The binder covers a mixed surface of ribosome-binding factor A: exposed strands at one end, and at the other a helix whose hydrophobic side chains lie beside acidic ones. It is a 71-residue minibinder that meets this surface with two helices.

Target sequence: MDSNRQQKINRLIQKELSELFLLETKKTHGVIVSVTGVRVTPDLSLAHAYLSIFPSEKAADLLKNINDNVKSIRYDLGKRIAKQLRIIPDLRFHLDDSLDYIENIDRLLKND

Starting binder sequence: NDFEELAKARMKIEEKKLKLVKRVKKKMKKKMKEHAKSKKQSAATEALYRKIYHVLEEAEFNLKAQLAALQ

The two are predicted to dock like this:
Amino acid sequence: MDSNRQQKINRLIQKELSELFLLETKKTHGVIVSVTGVRVTPDLSLAHAYLSIFPSEKAADLLKNINDNVKSIRYDLGKRIAKQLRIIPDLRFHLDDSLDYIENIDRLLKND
Amino acid sequence: NDFEELAKARMKIEEKKLKLVKRVKKKMKKKMKEHAKSKKQSAATEALYRKIYHVLEEAEFNLKAQLAALQ
Repeated sequence: MDSNRQQKINRLIQKELSELFLLETKKTHGVIVSVTGVRVTPDLSLAHAYLSIFPSEKAADLLKNINDNVKSIRYDLGKRIAKQLRIIPDLRFHLDDSLDYIENIDRLLKND
Repeated sequence: NDFEELAKARMKIEEKKLKLVKRVKKKMKKKMKEHAKSKKQSAATEALYRKIYHVLEEAEFNLKAQLAALQ
């Protein structure tokens, strides 16, 4: 459903956010954050970023902190991609629950 | 150091997740093959299976990328 332009923006933002979170992980002990997907809205004003956070018991608190600091993260993102996008979308971060979904599918398939 | 210990623990967990995803992907591929040969084919069922398989492929790709980054 995403246009070719949206797909290119999704990949760009995912790549650059992944690098930002990797740098922060090296500076901040105890937590690893991975970006598993990005979906920008069709009007390109908002990007939804999906995160895998380890260890999982810290995920909810860290997600809240990340969303509370979204303006700073967006500023850093903007510095990295300013030459490629004229307008930097707002960011919203979510937990990636795809593994929970997959575990449910595994259970439903019940194939010994 | 603390980062390396966390990365090792993360690798073990992500490897277990990758094994799960691969197992479920194999089961879904078998289900899709059986449905394609069924005389009671359903467009709704086929669409559901393709959606599930897409989720599995994305999860596998992301888990492989995460494991490579932890090395």

All structures and outcomes here are computed predictions, not measurements. Each variant is made from, and compared with, the incumbent, meaning the best design so far. Target residues are marked as such, and all others are the binder's.

## Variant 1

Is binding to the target diminished in the N62L variant?

Prediction: Yes, diminished. N62, on the second helix, hydrogen-bonds to the backbone of target T36. Leucine's side chain cannot make that bond, which may explain the loss, although the variant cannot be placed reliably on the target. The start remains the incumbent.

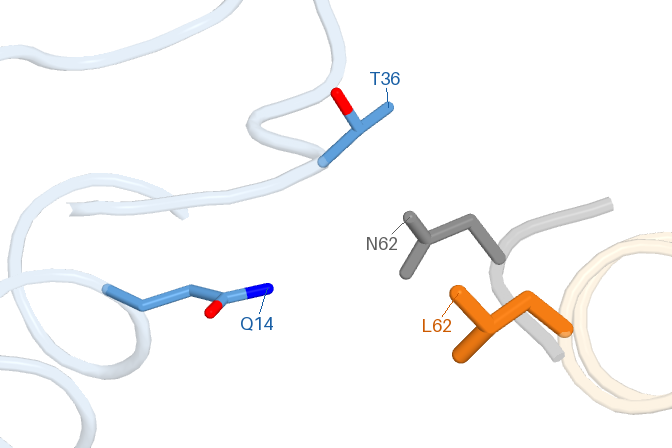
N62L near target Q14 and T36, with the old side chain gray, the new one orange and target residues blue. Throughout, dashed lines are the polar contacts of just the one model drawn; some don't hold up in repeat predictions, and the text doesn't count them.

## Variant 2

Which tag fits the L20K variant: better, worse or tie?

Prediction: Tie. L20, on the first helix, rests against target I102, E103 and D106. Lysine forms salt bridges with both acids, but it and V55 lose touch with target I102. Charge pairing seems to offset the lost hydrophobic packing, and the edit is not kept.

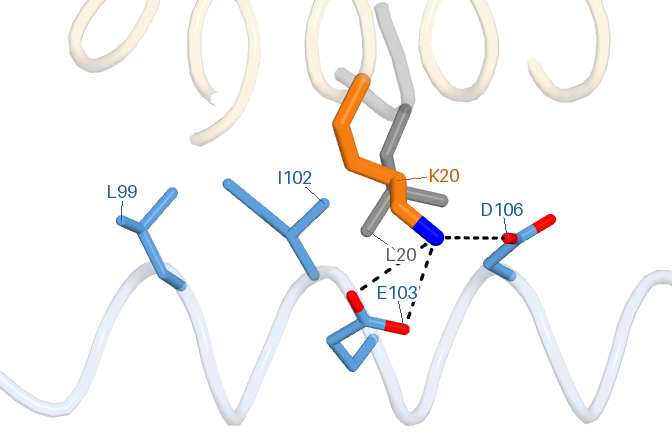
L20K beside target L99, I102, E103 and D106.

## Variant 3

Consider A9L with V24F. Does the pair raise, lower or preserve binding?

Prediction: Lowers it sharply. In the incumbent's first helix, A9 touches target F54, and V24 nestles against target I102, I105 and D106. Larger side chains may overcrowd either site, but no dependable pose emerges, and neither edit can be singled out. Both are dropped.

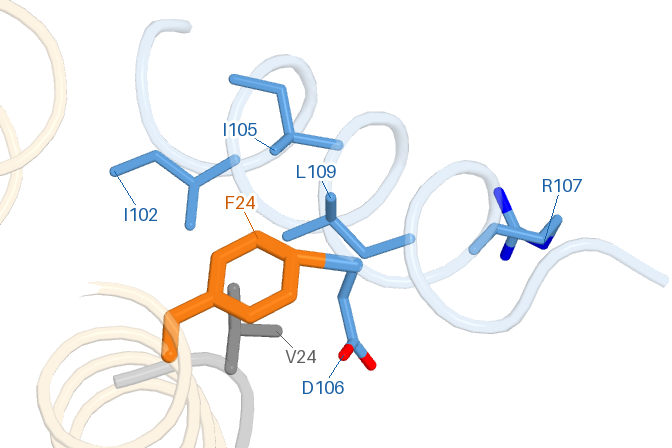
V24F with target I102, I105, D106, R107 and L109.

## Variant 4

What binding outcome is expected for R10Y relative to the incumbent?

Prediction: Likely improved. Like arginine, tyrosine at this first-helix position lies against target I32 and F54 and hydrogen-bonds to target S34. Elsewhere, N62 gains a hydrogen bond to target Q14, while R23 nears the like-charged target K110. An aromatic ring may suit the hydrophobic strand residues better, though the unchanged partners leave this uncertain. R10Y is carried forward.

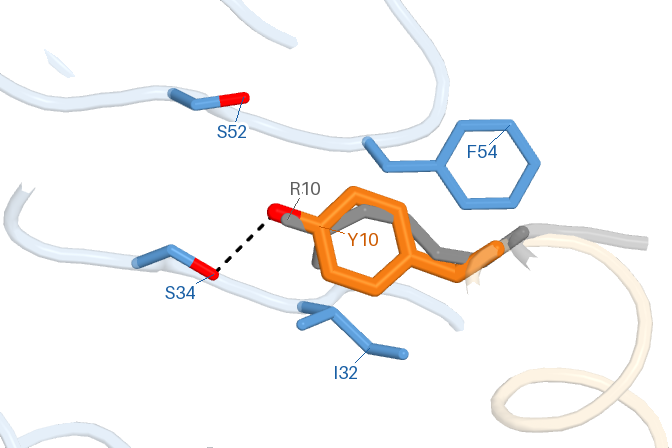
R10Y against target I32, S34, S52 and F54.

## Variant 5

How would you characterise the effect of F3Y on binding?

Prediction: Neutral, with binding essentially unaltered. F3, near the start of the first helix, touches target T25 and K26. Tyrosine keeps both and adds target I32. Y10 gains a hydrogen bond to target S52, but N62 loses its bond to target Q14, so the changes may balance. The incumbent stands.

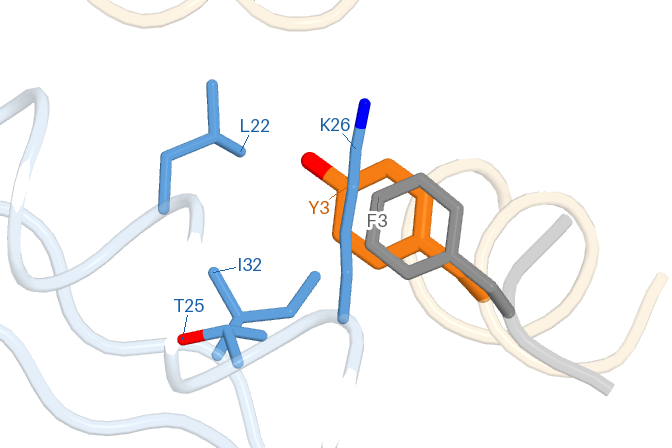
F3Y near target L22, T25, K26 and I32.

## Variant 6

Do F3Y and K27M together make this binder stickier to the target?

Prediction: No, about equally sticky. Y3 trades target T25 for target I32. Farther along the first helix, methionine retains K27's contact with target L109 but gives up its salt bridge to target D106. Since F3Y alone also ties, that bridge appears dispensable here. Neither edit is kept.

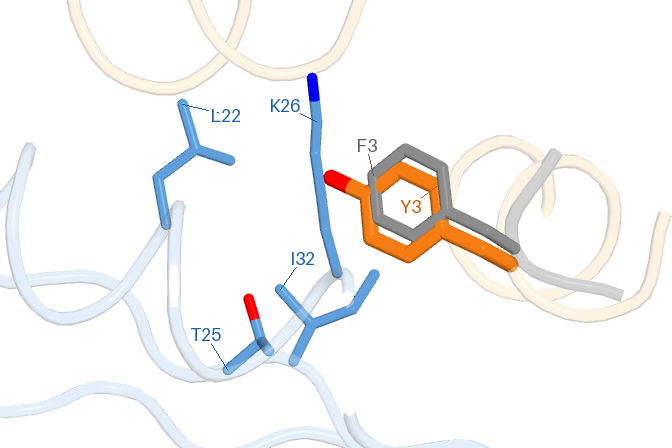
The F3Y edit of this pair, with target L22, T25, K26 and I32.

## Variant 7

Is binding diminished in the variant carrying L20G and I52V?

Prediction: Yes, diminished. Glycine loses leucine's hold on target I102, E103 and D106, whereas V52, on the second helix, still reaches target I105. L20G is the likelier cause, since glycine removes packing and tends to destabilise helices, but the edits are not tested separately. Both are dropped.

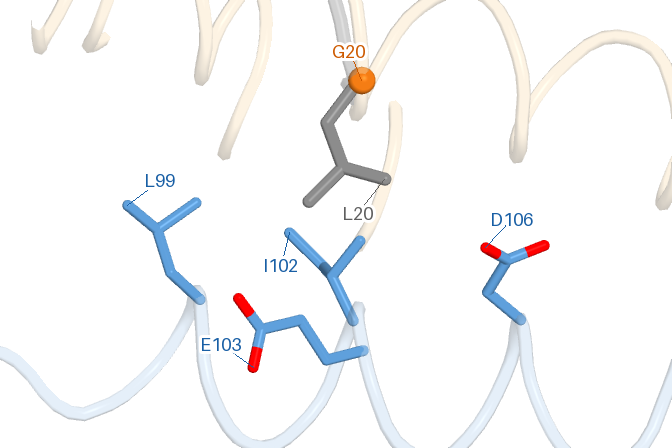
L20G opposite target L99, I102, E103 and D106.

## Variant 8

Would you tag K31I as better, worse or a tie?

Prediction: Tie. Late in the first helix, lysine and isoleucine both lean on target L109, and no other contact changes. Lysine's hydrocarbon stem probably supplies enough packing already, and K31 stays.

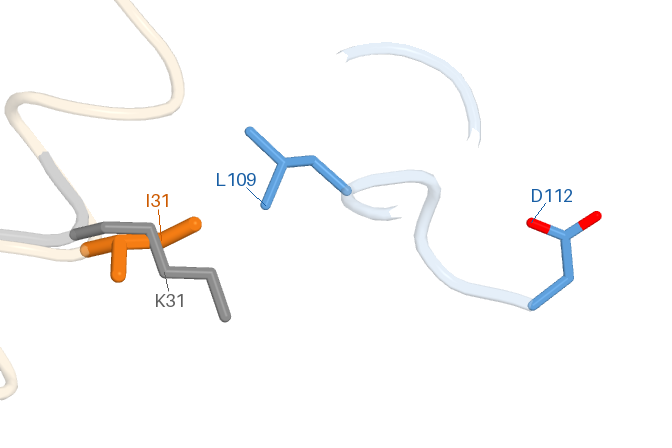
K31I beside target L109 and D112.

## Variant 9

Consider F3Y with V24A. Is binding raised, lowered or preserved?

Prediction: Lowered by a large margin. Y3 swaps target K26 for target I32. Alanine at 24 still touches target D106 but no longer reaches target I102 or I105, and V55 and N62 also lose contacts. Because F3Y alone is neutral, the damage points to V24A, probably through a gap left over the two isoleucines. The incumbent is unchanged.

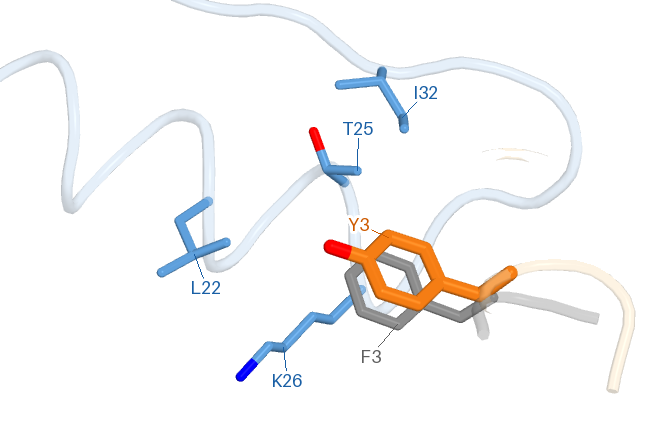
F3Y in this variant, alongside target L22, T25, K26 and I32.

## Variant 10

How is A59W expected to bind compared with the incumbent?

Prediction: Binding is likely impaired. A59, on the second helix, only grazes target I102. Tryptophan spreads across target S98, Y101 and I102, but V55 and L56 both lose contact with target I102. The bulky ring may wedge those neighbours away, costing more than it adds. Alanine stays.

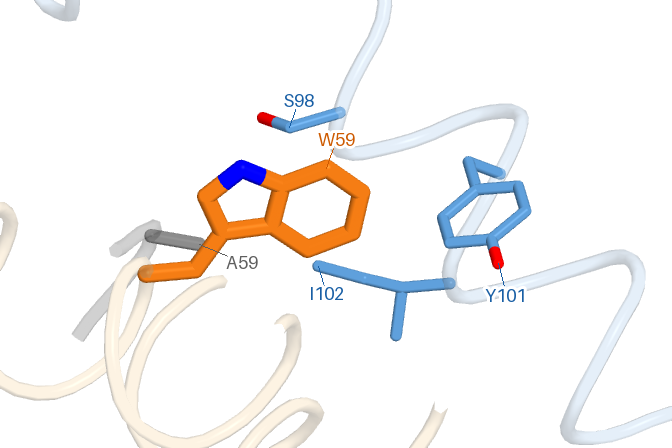
A59W against target S98, Y101 and I102.

## Variant 11

What is the effect of L6V on binding to the target?

Prediction: Neutral. L6, on the first helix, contacts target G30, V31, I32 and F54. The shorter valine keeps all but target V31, apparently preserving enough hydrophobic cover. The edit is not adopted.

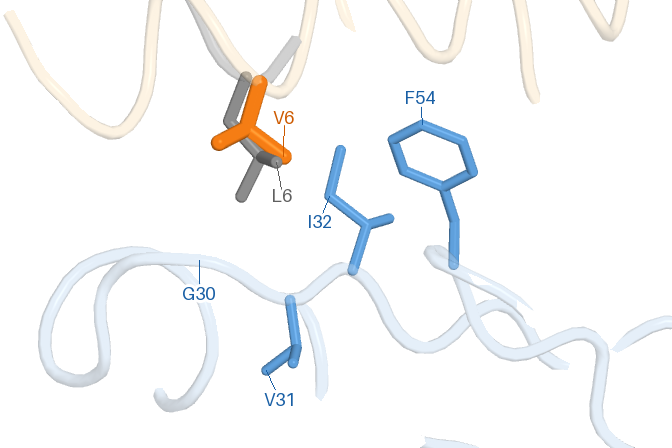
L6V with target G30, V31, I32 and F54.

## Variant 12

Do Y10K and K17R make this binder stickier to the target?

Prediction: Yes, stickier. K10 gives up tyrosine's contact with target F54 and hydrogen bond to target S34, and lies along target L22, I32 and S34. R17, on the same helix, keeps lysine's contact with target L99 and adds a hydrogen bond to target S52.

The start of the helix also changes partners: D2 forms a salt bridge with target K26, F3 meets target L23, and L6 meets target L22. The gain may come from this resettling, the new hydrogen bond, or both. Neither edit can take sole credit, and both are carried forward.

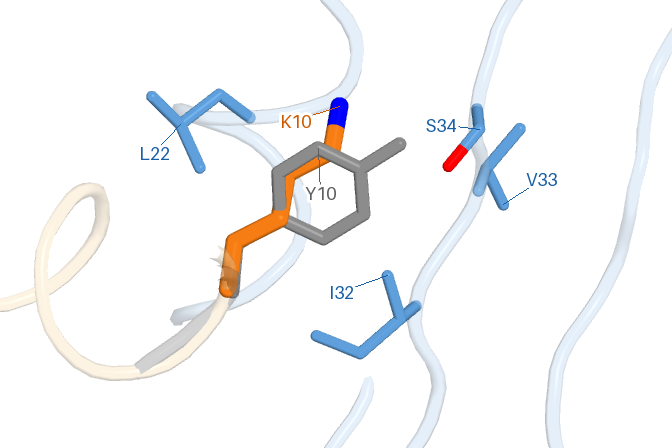
Y10K near target L22, I32, V33 and S34, with the old binder laid onto the new pose.

## Variant 13

Is binding to the target diminished in the D2E variant?

Prediction: No, it is about the same. At the tip of the first helix, either acid forms a salt bridge with target K26. The longer glutamate also rests against that lysine, to no evident benefit, and D2 stays.

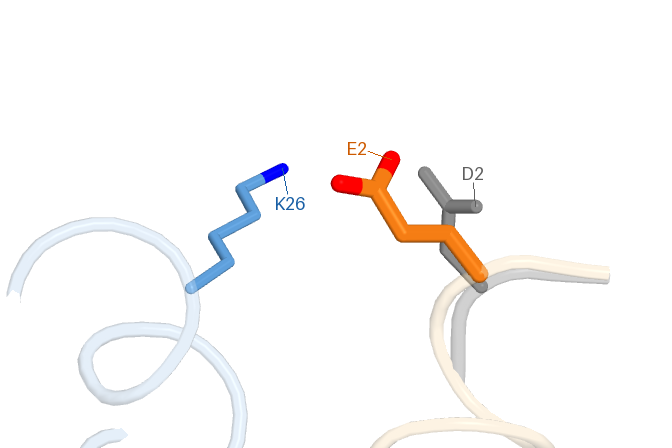
D2E beside target K26.

## Variant 14

Which tag belongs on F3R: better, worse or tie?

Prediction: Better. Arginine retains phenylalanine's contacts with target L22 and L23 and adds a salt bridge to target E19. L6 now also touches target L23, and K10 hydrogen-bonds to the backbone of target V33. Arginine plausibly suits this spot because its stem covers the leucines while its charged end reaches the acid. F3R joins the incumbent.

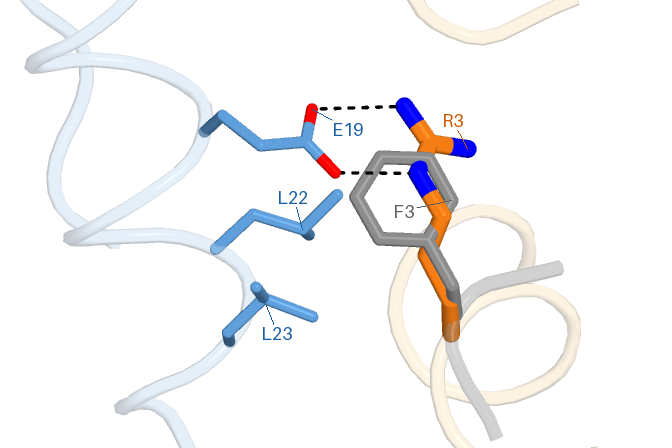
F3R with target E19, L22 and L23.

## Variant 15

Consider K10W. Does it raise, lower or preserve binding?

Prediction: Lowers it greatly. Tryptophan touches target I32 and V33 but forfeits lysine's backbone hydrogen bond and its contacts with target L22 and S34. R3 comes away from target L22 and L23, and L6 from target L22. Tyrosine does well here in an earlier background, so the trouble may be tryptophan's bulk in this arrangement rather than rings as such. K10 stays.

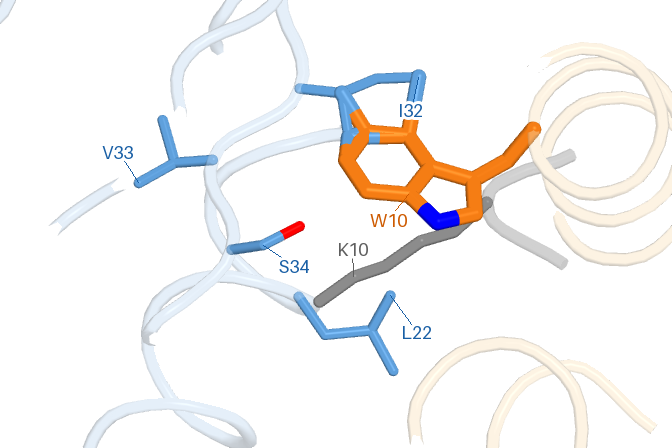
K10W among target L22, I32, V33 and S34.

## Variant 16

What outcome is expected for I13E with K27Y, relative to the incumbent?

Prediction: Binding is likely impaired. On the first helix, I13 rests on target F54, whereas glutamate moves to target I32. Y27 keeps target L109 but loses the salt bridge to target D106, and R17 parts from target S52 and L99. Given the earlier tolerance of K27M, a charge on the hydrophobic strand patch is a plausible cause, though tyrosine's bulk may contribute. Both edits are dropped.

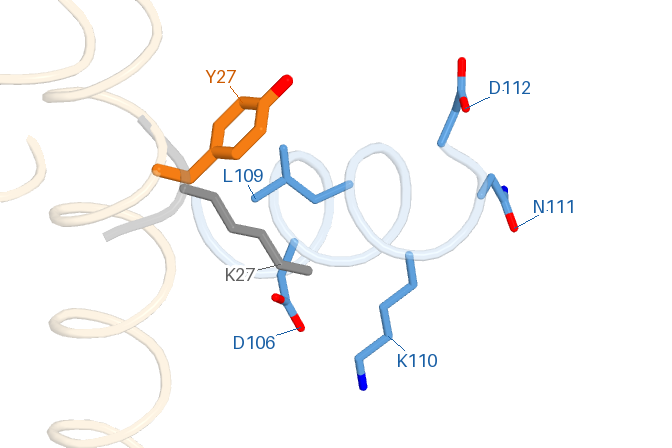
K27Y near target D106, L109, K110, N111 and D112.

## The best design and what the target favours

The best design is variant 14, which is predicted to bind far better than the start. Its net edits are F3R, R10K (by way of tyrosine) and K17R, and its interface is modelled with confidence.

Final binder sequence: NDREELAKAKMKIEEKRLKLVKRVKKKMKKKMKEHAKSKKQSAATEALYRKIYHVLEEAEFNLKAQLAALQ

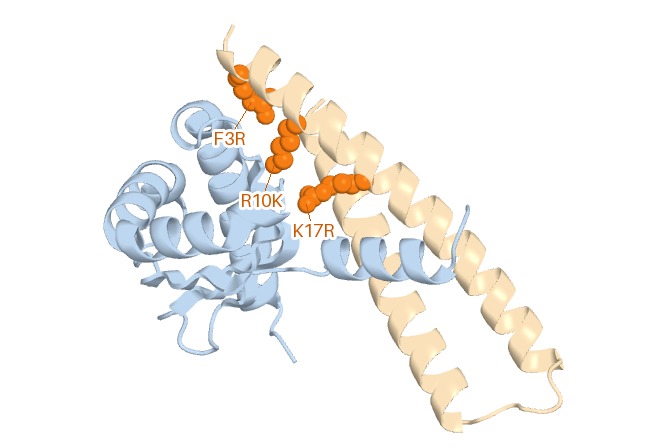
The final complex, with the target pale blue, the binder pale orange and side chains that differ from the start as orange spheres.

Along the helix bearing target I102, I105 and L109, the predictions favour close-fitting aliphatic side chains. L20, V21, V24, M28, I52, V55 and L56 cover this face, and the evidence is strongest for keeping valine at 24. Position 20 accepts leucine or lysine, while R23 and K27 pair with target D106, although methionine can replace K27.

Across the strands, the predictions favour K10 and R17 together, long side chains that both pack and donate hydrogen bonds, with hydrophobic I13 on target F54. E14 and Q66 add hydrogen bonds to target S34. At position 3, the preference is for arginine, which spans target L22 and L23 and pairs with target E19. Positions 2, 6 and 31 tolerate the swaps tried.

The predictions disfavour alanine at 24, tryptophan at 10 or 59, and leucine at 62. They also weigh against A9L with V24F, L20G with I52V, and I13E with K27Y, each judged only as a pair. Overall, they favour adding polar contacts while keeping the target's hydrophobic patches covered.